# Mutating a minibinder against the bacteriophage T5 Orf172 DNA-binding domain-containing protein

Target sequence: MRKKTSGTIYILTNPSFPEWVKVGFTTNLPQRLKTLNNSTMVPFSFRLFATYDVPCAVADKKFHDLLGEFERSQEEINGKTRRREFFKASPEAIFQKLQSFAEIHGTEKRLHRYNERKPSKQARIDLFSIGLNPGDLLNYIPDKRIKVKVVDNRHIEYKGEITSLTAVAKQLLNRSRGVRGPQYWMFNGTPLLEMEKKS

Starting binder sequence: NSSSKVKILSDEQIKKKLKKLLKEAEEIEKSGNVTKREVQRIERKIQRIRQQAGNSPLFNPGLLVVVDEINEAMETLKERLAASQ

Predicted structure:
Amino acid sequence: MRKKTSGTIYILTNPSFPEWVKVGFTTNLPQRLKTLNNSTMVPFSFRLFATYDVPCAVADKKFHDLLGEFERSQEEINGKTRRREFFKASPEAIFQKLQSFAEIHGTEKRLHRYNERKPSKQARIDLFSIGLNPGDLLNYIPDKRIKVKVVDNRHIEYKGEITSLTAVAKQLLNRSRGVRGPQYWMFNGTPLLEMEKKS
Amino acid sequence: NSSSKVKILSDEQIKKKLKKLLKEAEEIEKSGNVTKREVQRIERKIQRIRQQAGNSPLFNPGLLVVVDEINEAMETLKERLAASQ
């Protein structure tokens, strides 16, 4: 009770961990982001996806319970199981839970989404526009032993078949929806989304 | 290029090293004697471990937990150091 204050629930993404999202609570979001992104152990920065303003102390446990359907990260540290707020989910799936919660409680104005993009008329990234060439090998970020070869500006070859980054990522994740292929691939250790950002 | 001499360690080796550093950071906090030198020493050890992890963004879920734990521990030490000025 006395340790809970009003603050912000945040959803963060990171190109280093495309299968996982960080969901946490803070009373000082700018400082929390600064601290997370000053770490030398994480090769790429955490990105703010969404926030939900929490004006009362009740939200921490209830919010954790709201996400109970998602696999949560854990590790044995010094004889104890430690759980941290990394969830195996798309950021959109987490956001939909918050959105539904906000709609039920009439708190939609507390929910904010960042880095929103207008829906693309094209479903695919232009691989040449971010500096890739035919024949380049891309690695799957969750398992870098898995490779695909660039064929043209929108297609790759995987196991002898011409297909897309999204199609292969869906297969490897065993998901039918909520997969943006480029999020799961890297070239020479650099995620494609980082290459797109710099172009 | 001196960077070519750094040996790349497995995720499990990295995790073990970070767990040891986490214990070290927690002991410094409990001692009540948080100095700039001790914080910088731990930061240098983290930097070396980062180099030994290479540039791969591939992490397992357990490594994410340990990384988040040590980031929080270091934030606590830096707050204690700032408050002691």

Our target was the bacteriophage T5 Orf172 DNA-binding domain-containing protein, or possibly one domain of it, and our binder was an 85-residue protein with three helices. The site offered aromatic side chains at F17, W20 and F86, a loop carrying T40, M41 and P43, and strands bearing I77 and the charged K22, E75, R82 and R84.

At the start, binder helix 1 lay along target E75 and I77, helix 2 met the M41 loop, and helix 3 crossed the aromatic and basic residues. Every structure and binding effect here came from computation, and only experiments could confirm them.

Each mutant was made from the best design so far, which we'll call the template, and compared with it.

## Helix 3 and the loop leading into it

The first mutant combined L to K at position 58, L to M at position 63 and N to Q at position 71. Binder L58 had only grazed target S16, L63 had no lasting partner, and N71 had hydrogen bonded to target S39.

Predicted affinity increased, and this became the template. Neither K58 nor M63 settled against the target, while Q71 hydrogen bonded to the backbone of target T35 and rested on L36. The longer reach of glutamine may have helped, but the three mutations were not separated.

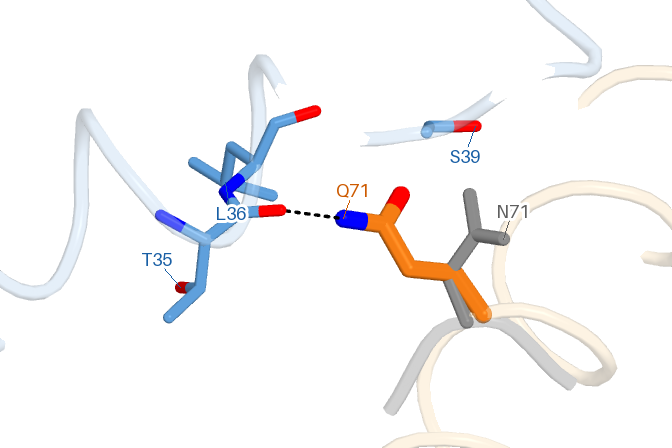
N to Q at position 71, with the old side chain in gray, the new one in orange, and target T35, L36 and S39 in blue. Each close-up shows one of several predicted models, with close polar atoms joined by dashes; the text follows the consensus of the predictions, so the two can differ.

Next came N to P at position 55, L to P at position 64 and Q to D at position 71. Binder N55 had no consistent contact, L64 lay against target F17, W20 and F86, and Q71 engaged target T35 and L36.

This mutant ranked far worse and was dropped. No reliable bound arrangement emerged, so there were no contacts to read. Proline can disrupt a helix, and aspartate is shorter than glutamine and charged, but any of the mutations could have been responsible.

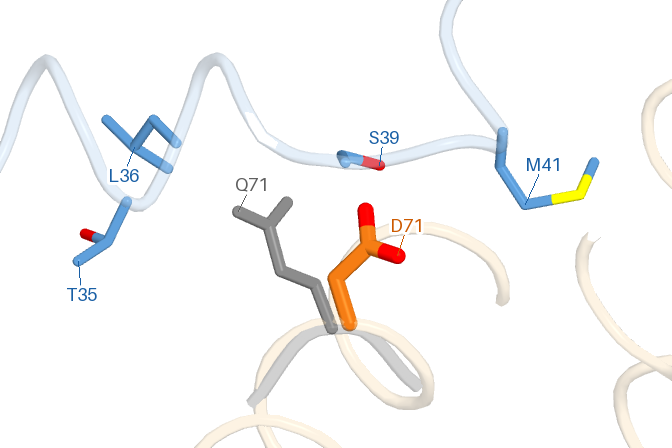
Q to D at position 71, laid onto the template's pose beside target T35, L36, S39 and M41.

Then N to P at position 55 was tried alone, again replacing a loop asparagine that had no regular partner on the target.

The mutation was computed to be favorable and was carried forward. P55 now sat against target F128 and P134. Its ring probably supplied a small nonpolar surface while restricting the loop to a useful shape. That pointed to position 64, position 71 or both as the trouble in the previous mutant.

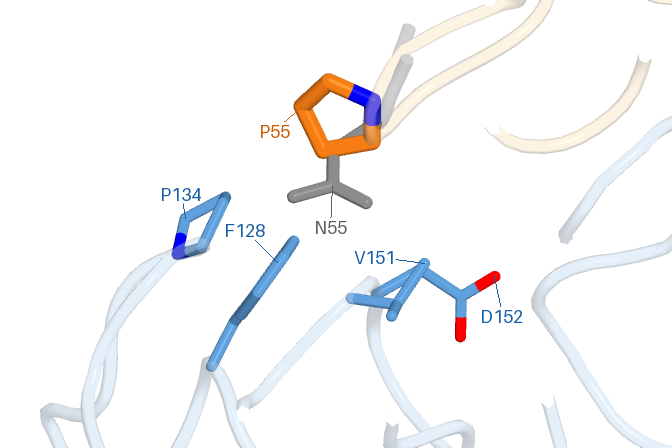
N to P at position 55 near target F128 and P134, with the old binder laid onto the new pose.

## The aromatic patch, the arginines and the M41 loop

Another mutant carried E to I at position 26, L to W at position 64 and E to D at position 69. Both glutamates had formed salt bridges with target R82, and E69 also leaned on target R84. L64 occupied the target's aromatic patch of F17, W20 and F86.

Predicted affinity decreased sharply, so the template stayed. The binder could not be placed with confidence. Tryptophan may have been too bulky for the patch, and removing one acid while shortening another may have weakened the pairing with target R82; we could not tell these apart.

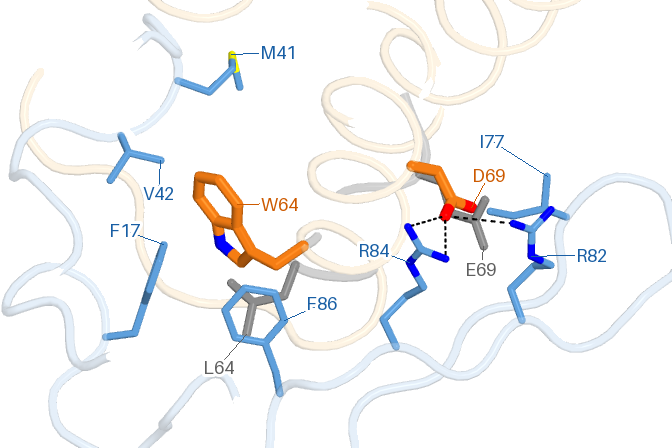
L to W at position 64 and E to D at position 69, with target F17, F86, R82 and R84.

Moving to helix 2 and its loop, we had Q to L at position 47, I to L at position 49 and S to K at position 56. Q47 had touched target E161 and I162, hydrogen bonding to the latter's backbone. I49 rested on target M41, and S56 brushed target F128.

This one scored above the template and replaced it. L47 nestled against target T40, F128 and D152, L49 only skimmed target M41, and K56 hydrogen bonded to the backbone of target S199. Elsewhere, binder S3 gained hydrogen bonds to target D136, binder R50 moved its salt bridge from target D152 to D126, and binder P55 left target P134. Nonpolar packing at position 47 was a plausible contributor, though the gain belonged to the set.

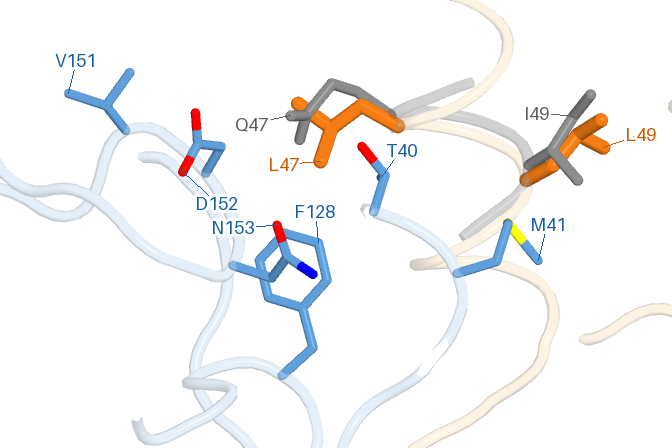
Q to L at position 47 and I to L at position 49 near target T40, M41, F128 and D152, with the old binder laid onto the new pose.

L to P at position 64 then appeared by itself. The leucine still lay against target F17, W20 and F86.

Predicted affinity was far lower, and the mutant was set aside with no dependable model of its complex. Proline lacks the backbone hydrogen that a helix uses, as well as leucine's reach, so it probably damaged both helix 3 and its aromatic packing. This mutation could have accounted for the earlier loss in the mutant that contained it.

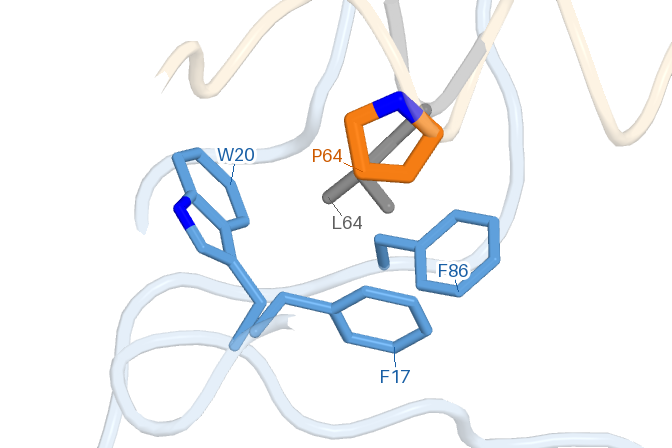
L to P at position 64, laid onto the template's pose with target F17, W20 and F86.

## Around target I77

The next mutation was V to I at position 66, where the valine had touched target I77.

It ranked about the same, and valine was retained. Isoleucine reached target E75 as well as I77, but that extra surface apparently added little.

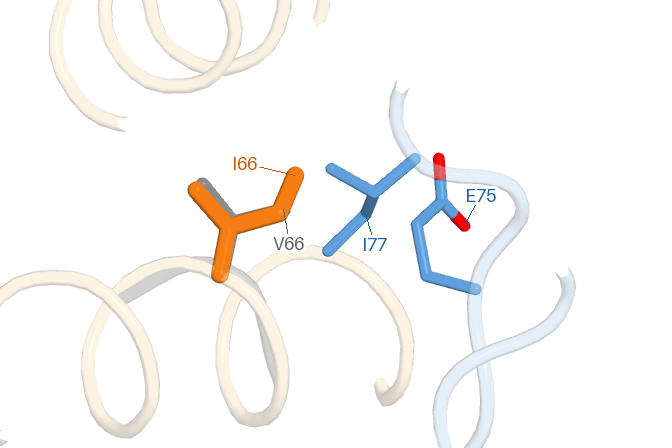
V to I at position 66 beside target E75 and I77.

On helix 1, K to H at position 23 replaced a lysine that had lain against target N78.

Predicted affinity was essentially unchanged, and the template stood. Histidine hardly reached target N78, binder K19 left target I77, and binder S3 lost its hydrogen bonds to target D136. Those contacts therefore seemed dispensable.

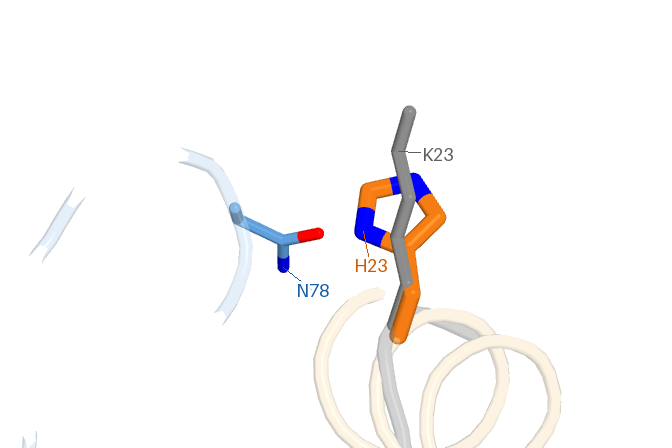
K to H at position 23 beside target N78.

With E to M at position 69, the residue replaced had packed against target R82 and R84 and formed salt bridges with both.

The mutation was computed to be roughly neutral and was not kept. Methionine still lay along both arginines and added target I77, while binder E26 lost its bridge to target R82. Arginine has a nonpolar stem, and exposed salt bridges compete with water, so packing may have made up for the missing charge.

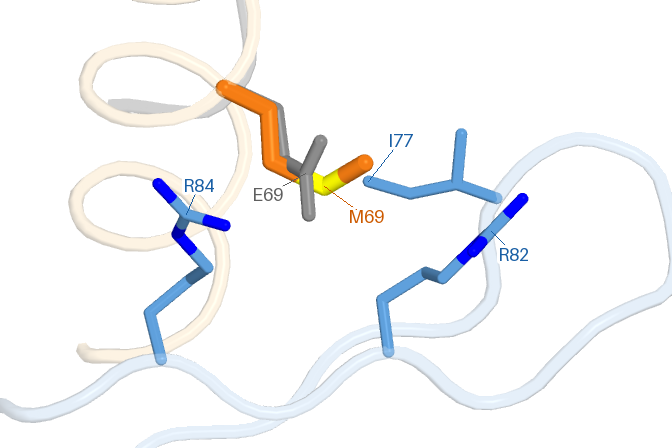
E to M at position 69 with target I77, R82 and R84.

## The binder's N terminus and helix 2

The following mutant joined N to L at position 1, R to H at position 50 and A to Y at position 53. N1 had touched target L137 and F187, hydrogen bonding to the L137 backbone. R50 lay across target T40, M41 and F128 and paired with D126, while A53 just reached target M41.

It scored below the template and was discarded. The binder shifted on the target, and L1 found no stable partner. H50 hydrogen bonded to target D152 and the backbones of T40 and M41, and Y53 met target P43. These new contacts perhaps failed to repay the shift and the lost salt bridge.

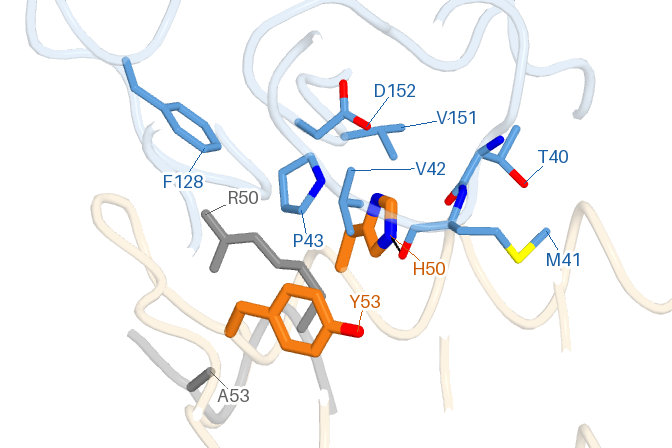
R to H at position 50 and A to Y at position 53, with target T40, M41, P43, F128 and D152.

N to A at position 1 altered only that terminal asparagine, with its contacts to target L137 and F187.

The mutant scored about level with the template, which was retained. Alanine made no persistent contact, so the terminal interactions appeared to matter little. The preceding loss thus more likely arose at position 50 or 53.

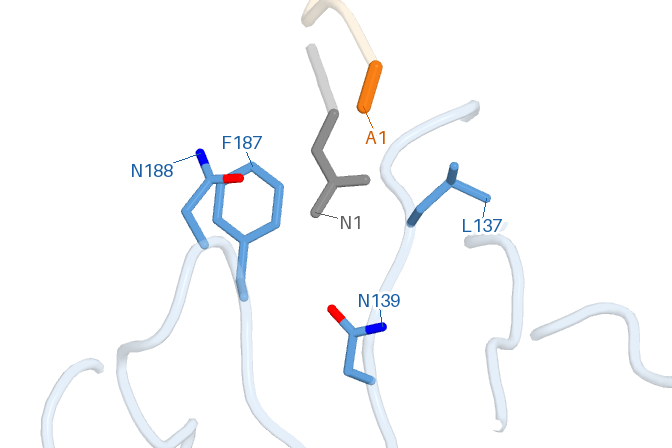
N to A at position 1 near target L137 and F187.

## Between target M41 and the aromatic patch

Next were I to V at position 14, P to K at position 57 and L to K at position 64. I14 had lightly touched target M41, P57 rested on target P43, and L64 sat among target F17, W20 and F86.

The combination was computed to be strongly unfavorable and went no further. It gave no trustworthy pose. Burying a charge among aromatic rings was a likely cost, although the other mutations may have contributed. Mutants with proline, tryptophan and lysine at position 64 had now all fared badly.

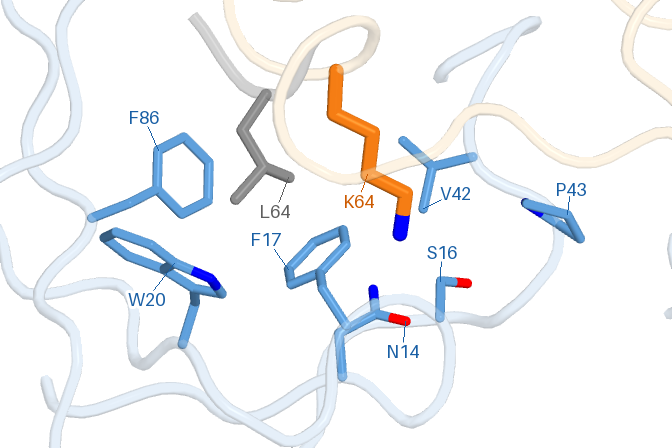
L to K at position 64, laid onto the template's pose near target F17, W20 and F86.

Phenylalanines then arrived together: L to F at position 49, A to F at position 53 and P to F at position 61. L49 and A53 had made only glancing contact with target M41, and P61 lay on target W20 and S73.

Predicted affinity decreased steeply, and none was adopted. Yet F49 and F53 both packed against target M41, and F61 reached target F17, W20, S73 and F86. Binder I46 did lose target T40, but the contacts did not explain so large a drop. Crowding, or the loss of proline early in helix 3, remained possible.

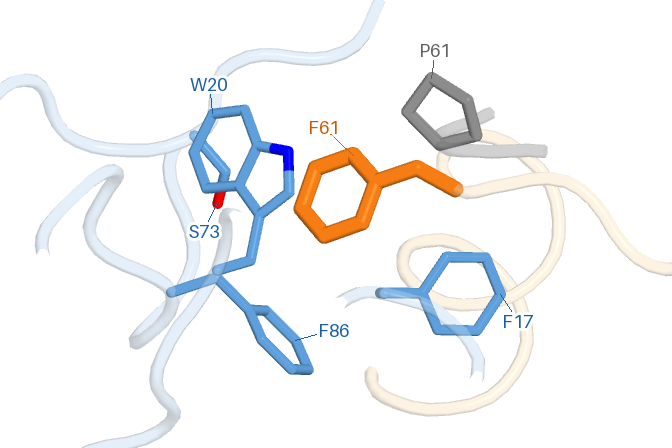
P to F at position 61 with target F17, W20, S73 and F86, the old binder laid onto the new pose.

## Around target F128

L to K at position 47 replaced the leucine that had rested on target T40, F128 and D152.

The mutant ranked worse, so leucine stayed. Lysine kept only a faint contact with target T40 and formed no salt bridge with target D152. This single change suggested that the spot rewarded nonpolar packing, despite the nearby acid.

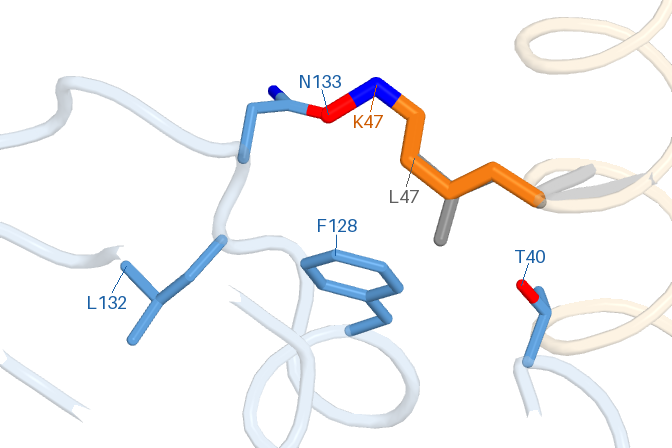
L to K at position 47 near target T40 and F128, with the old binder laid onto the new pose.

In the binder's loop came P to L at position 55. In the current template, that proline lay against target S129.

This scored far below the template and was rejected. Leucine found no steady partner, the binder moved, and its I46 lost target T40. Nonpolar character alone apparently could not substitute for proline's hold on the backbone.

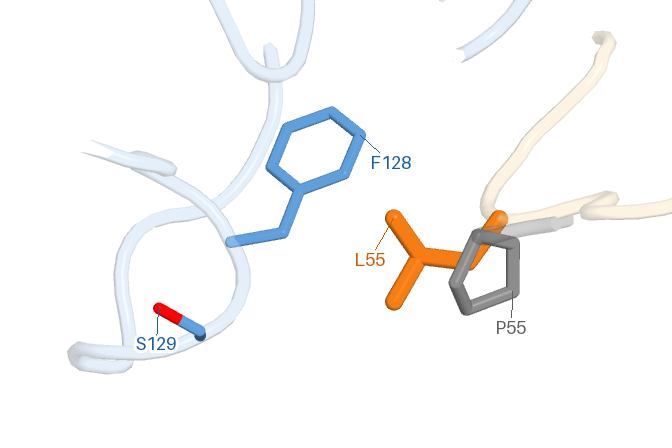
P to L at position 55 beside target F128 and S129.

P to G at position 55 exchanged the same proline, resting on target S129, for the smallest residue.

Predicted affinity was much lower, and proline remained. Glycine merely brushed target F128 and N133, and binder Q51 lost its packing on target F128. With asparagine, leucine and glycine all behind proline, the simplest inference was that this loop benefited from a constrained shape.

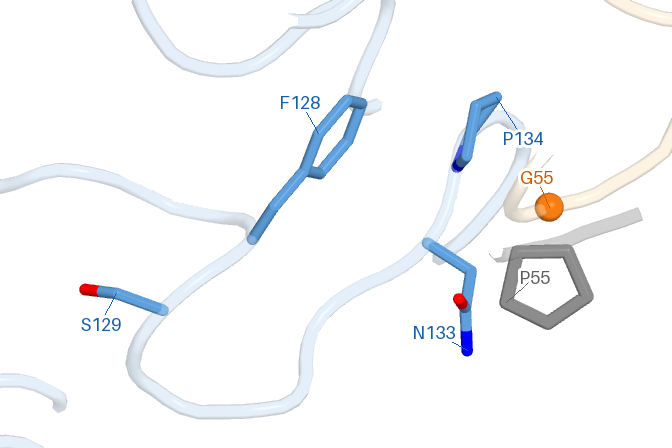
P to G at position 55 with target F128, S129, N133 and P134.

## Helix 3 against the target's strands

V to G at position 65 changed a valine that had fitted among target S73, Q74, E75, R82 and R84.

The mutation was computed to be unfavorable, and the template was kept. Glycine scarcely reached target S73 and R84. Its neighbors suffered too: binder P61 lost target S73, V66 traded target I77 for E75, and E69 lost its bridge to target R84. An unfilled space and a more flexible helix were both plausible causes.

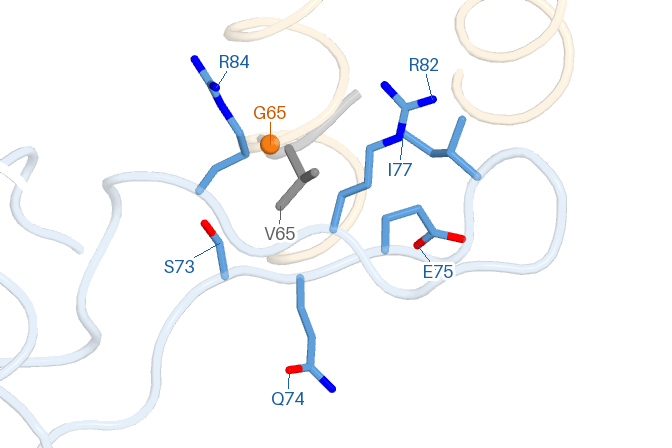
V to G at position 65 with target S73, Q74, E75, R82 and R84.

## The whole interface

The best design overall had this sequence: NSSSKVKILSDEQIKKKLKKLLKEAEEIEKSGNVTKREVQRIERKILRLRQQAGPKPKFNPGMLVVVDEIQEAMETLKERLAASQ

It ranked far better than the start. It carried Q to L at position 47, I to L at 49, N to P at 55, S to K at 56, L to K at 58, L to M at 63 and N to Q at 71.

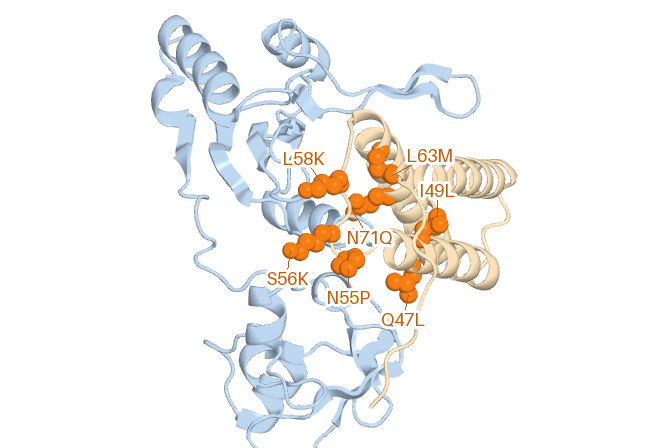
The final complex, with the target in pale blue, the binder in pale orange and the side chains that differ from the start as orange spheres.

So what did this target want? The predictions favored leucine at binder position 64 against target F17, W20 and F86, and a compact nonpolar residue such as valine at 65 against the strands. They also favored proline at 55 in the loop and leucine at 47 against target T40 and F128. Binder Q71, K56 and R50 suited the modelled interface, but their individual worth was not isolated, and the salt bridges from binder D68 and E72 to the target's basic residues went untested.

Binder positions 1, 23, 66 and 69 tolerated alanine, histidine, isoleucine and methionine, respectively. The predictions disfavored proline at 64, glycine at 65, lysine at 47, and leucine or glycine at 55. They also went against combinations that put tryptophan or lysine at 64, or large aromatic rings at 49, 53 and 61. Overall, they favored an intact helix 3, a constrained loop and moderately sized nonpolar side chains on the target's nonpolar patches.